# Design review: a minibinder for a bacterial acyltransferase

The starting design is a 79-residue minibinder that lays its first and fifth strands against a bacterial acyltransferase. All structures and binding effects described here are computed, and none is measured.

Target sequence: MKTFSPSAQIKIGNGVGVNGVSITARTKTISIGDGTIIAANVCIMDSDFHSIFPPENRLTNPGLELDSDVIIGKNVWIGTRAVILKGVTIGDNSVIAAGSVVTRSIPENSIAGGVPATVKKSIFPKEVSKRKI

Starting design: SPAPAIMQLSLNLDFRGAETNKEAIDYFADDIAEDLSGNTDVEIERISDDSYKITARYGDHEVTISFYWDDDTIIIKLE

Folding the sequences together gives this model.
């Protein structure tokens, strides 16, 4: 009998809202910070589950050493059908557009989207911070 | 034939309707057990009002999933 189950964890902060999110943690930790909202049909995973190279070893090489934590910050908004891949950190207050595939970390206070996702703009533009309303 | 033996925690979570993380854990108990039972022998043990232990067997492997409340955080842990 073989066992190699390092302790996978999913941590869900206070006030988090999820509506049908798929989370797969194989060997690492996937954490979701306080107040984060995750829309329907989002997928989050800590692994590619297989090695890319060489193709003939795809079923025999699970790529465990390449698994990496996923860290979703506080007050993040992840749009419907987004995919969050291994090793990504999404910084606090950021927004991930619907349908995005996030392959690299997104800094805090950012709006990001696309396939692959890129930062589109900051939530706190300079000129807005100086105006009186 | 596929390689056996890589255990993973794969959950489909929905806790709309829960007002606190404590209420959300009650929704998790049934959903997690249902997700696991399709291909496994599953035992569910409630440890406390906000803590559950699920034991699942995949062929020769046995895995325990703990989920519990820890300081406003829900922990779901593959043992």
């Amino acid at each position: 009998m073989k066992t190699f189950s390092p302790s996978a964890q999913i941590k869900i902060g206070n006030g988090v809202g999820v509506n049908g999110v798929s989370i797969t943690a194989r060997t690492k930790t996937i954490s979701i910070g306080d107040g984060t909202i995750i829309a329907a049909n989002v997928c989050i995973m800590d692994s590619d589950f297989h090695s890319i190279f060489p193709p003939e070893n795809r079923l025999t090489n699970p790529g465990l050493e390449l698994d990496s934590d996923v860290i979703i910050g506080k007050n993040v908004w992840i749009g419907t059908r987004a995919v969050i891949l291994k090793g990504v950190t999404i910084g606090d207050n950021s927004v991930i557009a619907a349908g995005s595939v996030v392959t690299r970390s997104i800094p805090e206070n950012s709006i990001a989207g696309g396939v692959p996702a890129t930062v589109k703009k900051s939530i706190f533009p300079k000129e807005v911070s100086k105006r009186k309303i | 034939s596929p390689a056996p033996a890589i255990m993973q925690l794969s959950l489909n979570l929905d806790f709309r309707g829960a007002e606190t993380n404590k209420e959300a854990i009650d929704y998790f108990a049934d959903d997690i057990a249902e997700d696991l039972s399709g291909n496994t022998d599953v035992e569910i043990e409630r440890i406390s009002d906000d803590s559950y232990k699920i034991t699942a067997r995949y062929g020769d492997h046995e895995v325990t999933i703990s989920f519990y409340w820890d300081d406003d955080t829900i922990i779901i842990k593959l043992e």

The binder's first strand makes backbone hydrogen bonds to target Gly20, Val21, Ile23 and Ala25, and its fifth to target Ala8, Ile10 and Ile12. Binder Phe15 and Phe28 add nonpolar contact at target Ile12. This design is the initial running best.

## Leu9 to Lys, Ile76 to Glu

Set against the running best, this mutant is a weaker predicted binder, and its position on the target is uncertain. Binder Leu9 and Ile76 both pair with target backbone, and Leu9 touches target Ile10. Charges probably suit this nonpolar region poorly, though neither swap is isolated.

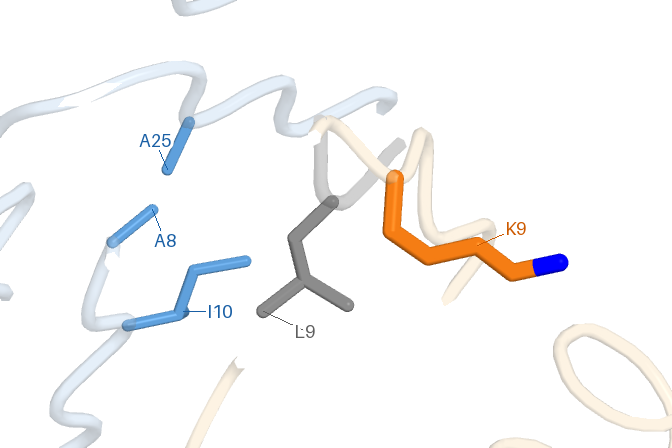
Leu9 to Lys by target Ala8, Ile10 and Ala25, with the old side chain gray, the new orange and target residues blue. Throughout, dashed lines are the polar contacts of just the one model drawn; only those that persist from model to model count as bonds in the text.

## Asp60 to Gln, Ile75 to Phe

These swaps leave the modelled complex about as stable, and the running best stays. Binder loop residue 60 loses a marginal contact with target Met1. Phe75 rests against target Lys11 as isoleucine does, so the ring seems to add little.

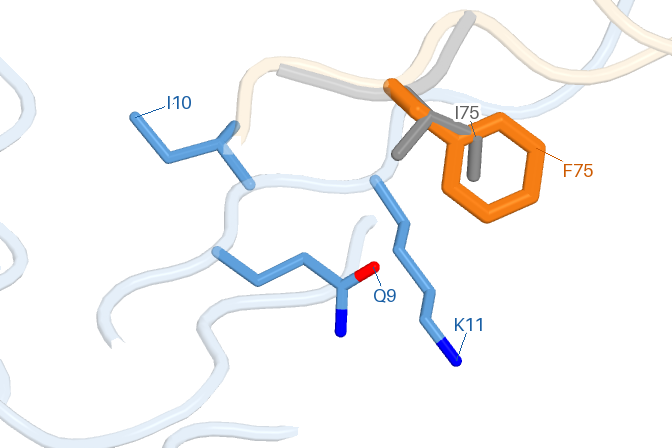
Ile75 to Phe by target Gln9, Ile10 and Lys11.

## Ile74 to Leu

Following this swap, the binder is expected to bind more tightly, and it becomes the running best. Leu74 keeps the fifth strand's backbone bond to target Ile12 and adds side-chain contact there, while binder Phe28 loses its own. Leucine branches farther from the backbone, which may improve its reach.

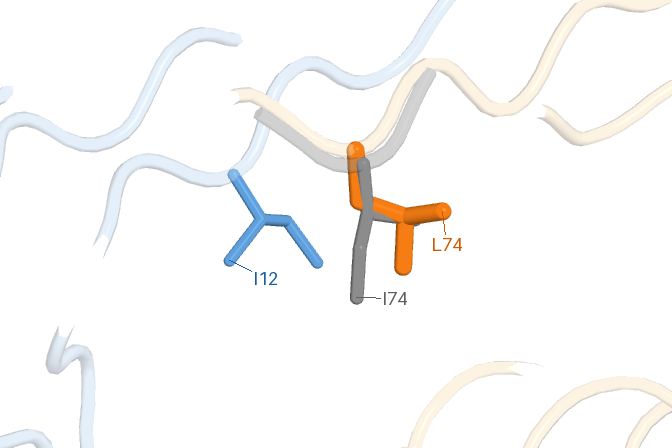
Ile74 to Leu by target Ile12.

## Phe15 to Pro, Leu78 to Lys

This mutant's predicted hold is much stronger, and both swaps enter the running best. Binder loop residue 15 trades target Ile12 and Val18 for Gly17. Lys78 keeps leucine's contacts with target Ala8 and adds hydrogen bonds to Ser7 and the backbones of Pro6 and Arg26.

The first strand also changes register: binder Met7 now pairs with target Ala25, and Leu9 with Ile23. Proline lacks the amide hydrogen for pairing with Val18 and may encourage this slide, but the credit cannot be divided.

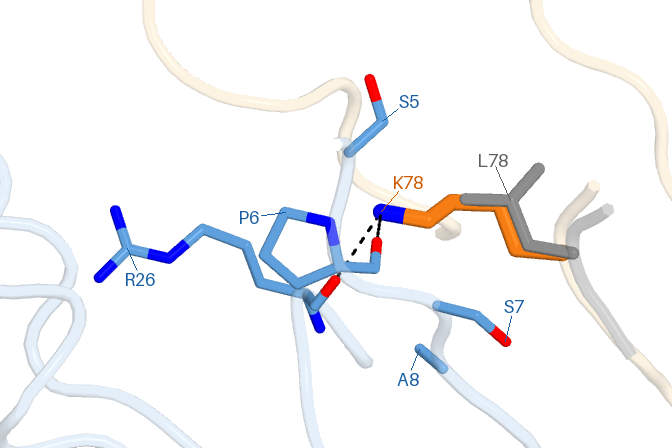
Leu78 to Lys by target Pro6, Ser7, Ala8 and Arg26.

## Ile6 to Pro, Met7 to Ile

This mutant is computed to be a weaker binder and is set aside. Binder Pro6 retains target Arg26 and Phe49 and adds Thr24. Ile7 keeps Ala8 and the Ala25 pairing but misses Gln9 and Ile10, perhaps for lack of methionine's length. Binder Lys78 also loses its bond to target Arg26.

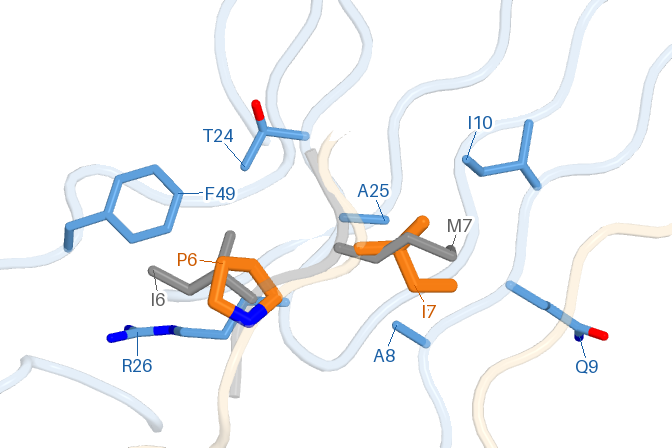
Met7 to Ile and Ile6 to Pro by target Ala8, Ile10, Ala25, Arg26 and Phe49.

## Leu9 to Val, Ala24 to Lys

The pair destabilizes the modelled complex and is dropped. Binder Val9 still pairs with target Ile23, and helix residue 24 has no lasting target contact either way. Binder Gln8 gains a bond to target Ser22 while Met7 leaves Ala8, which offers no clear explanation.

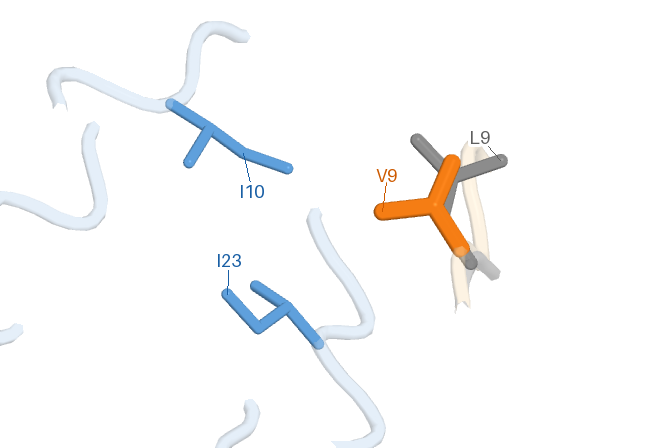
Leu9 to Val by target Ile10 and Ile23.

## Ile6 to Pro, Asp72 to Lys

With these swaps the binder is predicted to bind more tightly, and both join the running best. Binder Pro6 again adds target Thr24, while Lys72 touches target Asn14 as aspartate does. Binder Lys77 loses target Gln9, and Lys78 loses its Arg26 bond and side-chain contact with Ala8.

Proline may steady the approach to the first strand, though neither swap is isolated. Its presence here casts suspicion on Ile7 in the earlier pairing.

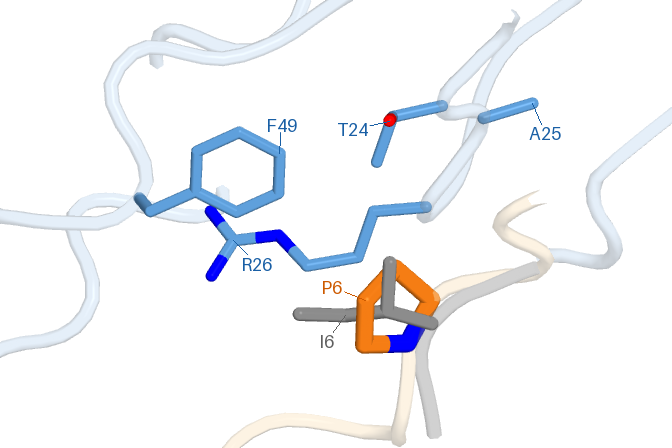
Ile6 to Pro by target Thr24, Arg26 and Phe49.

## Lys77 to Arg

The computed hold is weaker, so lysine stays. Binder residue 77 merely grazes the target, at Ala8 and Gln9 before and Asn14 after. The cost may be indirect: binder Ser10 loses its bond to target Gly20, and Leu13 its side-chain contacts with Ile12 and Val18.

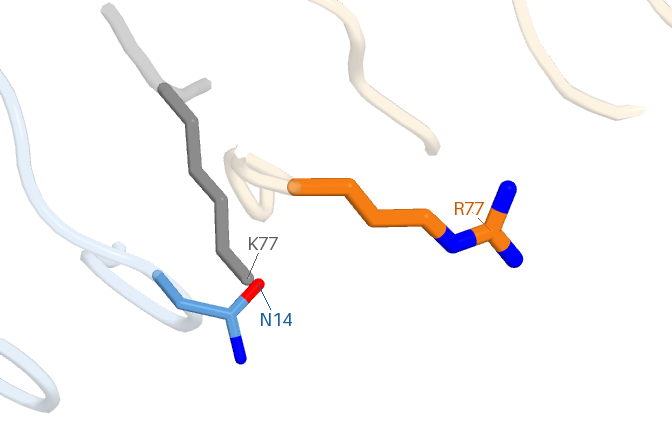
Lys77 to Arg by target Asn14, with the old binder laid onto the new pose.

## Gln8 to Met, Leu74 to Glu

This mutant is a far weaker predicted binder and is discarded. The binder repositions, with residue 8 moving from target Thr24 to Arg26 and Phe49. Glu74 loses both leucine's backbone bond and its side-chain contact with target Ile12. A charge at this nonpolar site is the likelier cause, though Met8 may contribute.

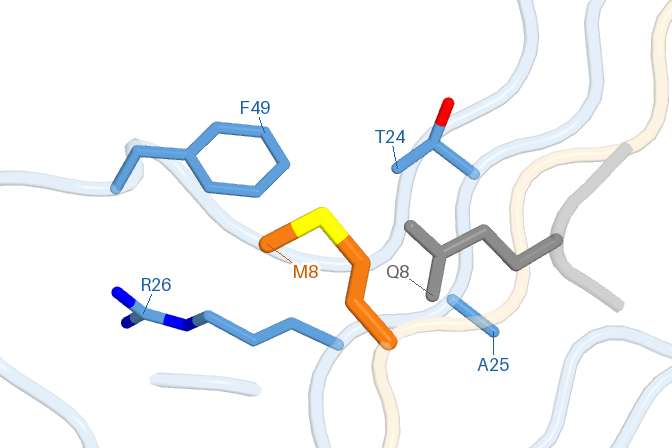
Gln8 to Met by target Thr24, Arg26 and Phe49, with the old binder laid onto the new pose.

## Leu9 to Met

This swap greatly destabilizes the modelled complex, so leucine stays. Binder Met9 keeps the target Ile23 pairing and even adds Ile10. Binder Pro15 gains target Val16, but Ala18 loses its hydrogen bond to Asn14. These changes hardly explain so large a drop.

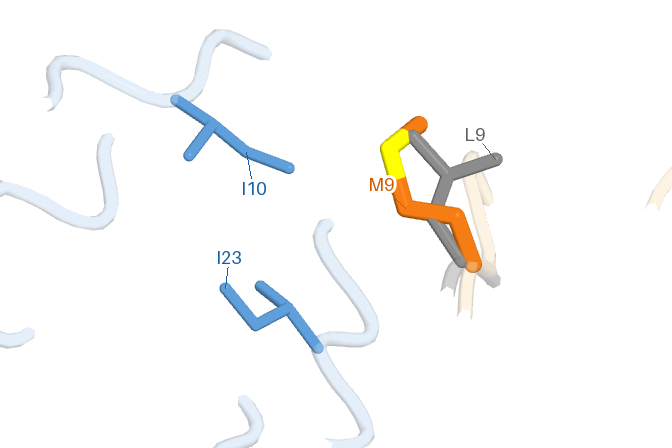
Leu9 to Met by target Ile10 and Ile23.

## Met7 to Tyr, Leu13 to Val

Following these swaps, the binder is expected to bind far less tightly, with no reliable placement, and neither is kept. Binder Met7 lies against target Ala8 through Ile10, and Leu13 against Ile12 and Val18. Tyrosine may crowd the first site, or valine underfill the second.

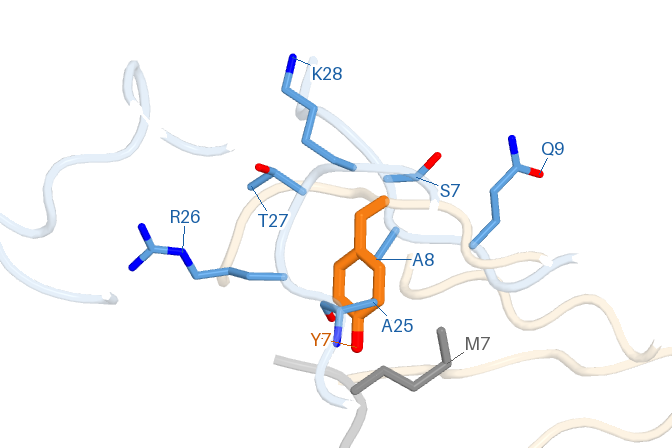
Met7 to Tyr by target Ala8, Gln9 and Ala25, with the mutant laid onto the earlier pose.

## Gln8 to Phe, Pro15 to Leu

The predicted hold is much weaker, and the running best stands. Binder Phe8 adds target Arg26 and Phe49 to Thr24, but binder Pro6 loses Thr24, and Ala3 and Pro4 leave target Pro62 and Leu64. Leu15 trades Gly17 for pairing with Val18, and Leu9 returns to Ala25. This resembles the starting register, suggesting that the newer one matters.

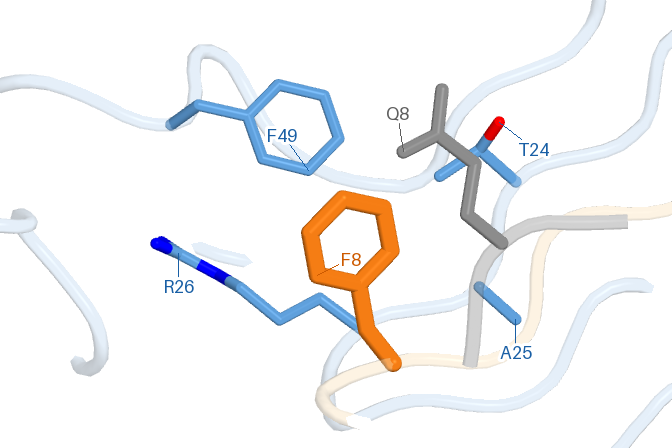
Gln8 to Phe by target Thr24, Arg26 and Phe49, with the old binder laid onto the new pose.

## Met7 to Pro, Leu74 to Phe

This mutant is computed to be a far weaker binder, finds no dependable pose and is dropped. Proline cannot donate a backbone hydrogen bond, which may break binder residue 7's pairing with target Ala25. Phenylalanine may also fit poorly where leucine meets target Ile12.

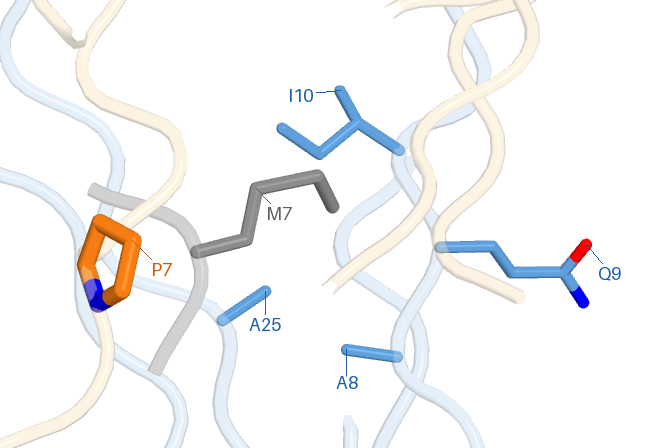
Met7 to Pro by target Ala8, Ile10 and Ala25, with the mutant laid onto the earlier pose.

## Ser10 to Val, Leu11 to Ala

These swaps sharply destabilize the modelled complex and are not kept. Binder Val10 lacks serine's hydroxyl, losing the bond to target Gly20 and only brushing Val21. Ala11 still pairs with both but supplies less nonpolar bulk. Either change could matter, and the binder's Ala18 bond to target Asn14 also disappears.

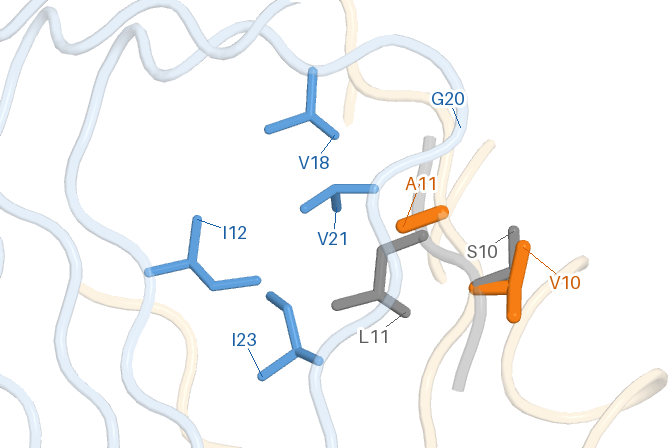
Leu11 to Ala and Ser10 to Val by target Val18, Gly20, Val21 and Ile23.

## Leu9 to Val

With this swap alone, the binder is predicted to bind far less tightly, so leucine remains. Pairing with target Ile23 survives, but binder Ser10 and Ala18 lose their bonds to target Gly20 and Asn14. Since methionine also fares poorly, leucine's particular shape may help seat the strand.

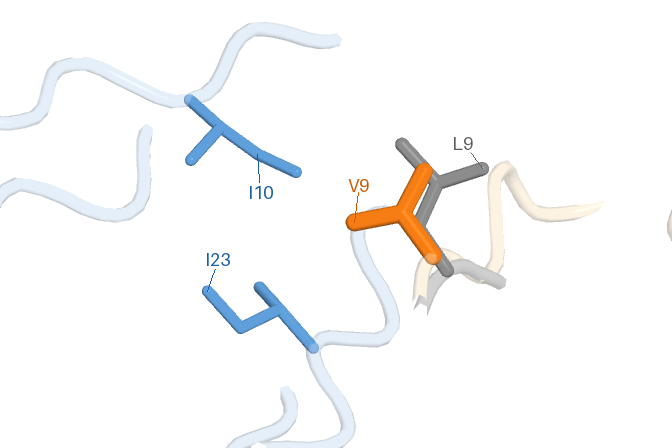
Leu9 to Val by target Ile10 and Ile23.

## Pro15 to Tyr

The computed hold is much weaker, and proline stays. Binder Tyr15 gives up target Gly17 and finds no lasting replacement. Binder Thr73 and Lys77 gain target Lys11 and Gln9, but the Ser10 and Ala18 hydrogen bonds vanish. Proline probably keeps this loop in a suitable shape.

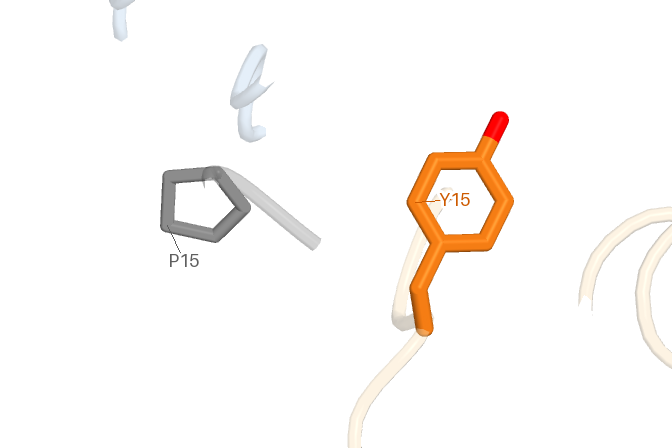
Pro15 to Tyr, with the old binder laid onto the new pose and no target residue close enough to draw.

## The resulting design

The overall best carries Ile6 to Pro, Phe15 to Pro, Asp72 to Lys, Ile74 to Leu and Leu78 to Lys. Its predicted binding far exceeds the starting design's, and its interface is confidently modelled.

Final design: SPAPAPMQLSLNLDPRGAETNKEAIDYFADDIAEDLSGNTDVEIERISDDSYKITARYGDHEVTISFYWDDKTLIIKKE

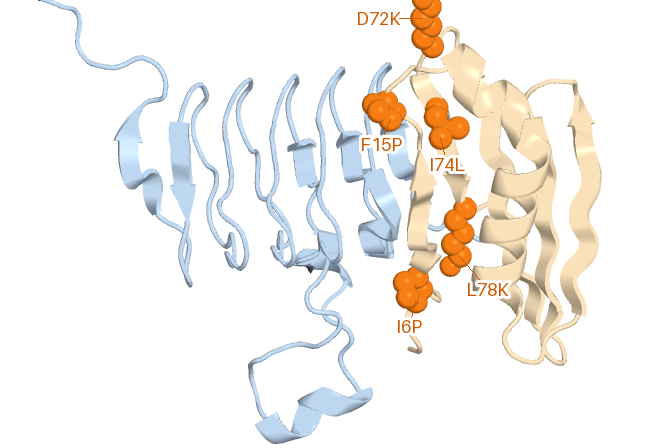
The final complex, target pale blue and binder pale orange, with side chains that differ from the start as orange spheres.

## What this target wants

The predictions favor backbone pairing along both strands. Binder Met7, Leu9, Leu11 and Leu13 follow the target from Ala25 to Val18, while Leu74, Ile76 and Lys78 meet target Ile12, Ile10 and Ala8.

The firmest side-chain preferences, each backed by single swaps, are leucine at binder positions 9 and 74, proline at 15 and lysine over arginine at 77. Paired swaps more tentatively support a long, flexible Met7, leucines at 11 and 13, and Ser10's hydroxyl for target Gly20. Pro6, Lys72 and Lys78 each arrive with a partner, so their separate worth is unknown.

The models discourage charges at binder positions 9, 74 and 76, proline within the first strand and large nonpolar residues at 8, all on evidence from pairs. An added contact counts for little when it disturbs the strand register or the hydrogen bonds to target Gly20 and Asn14.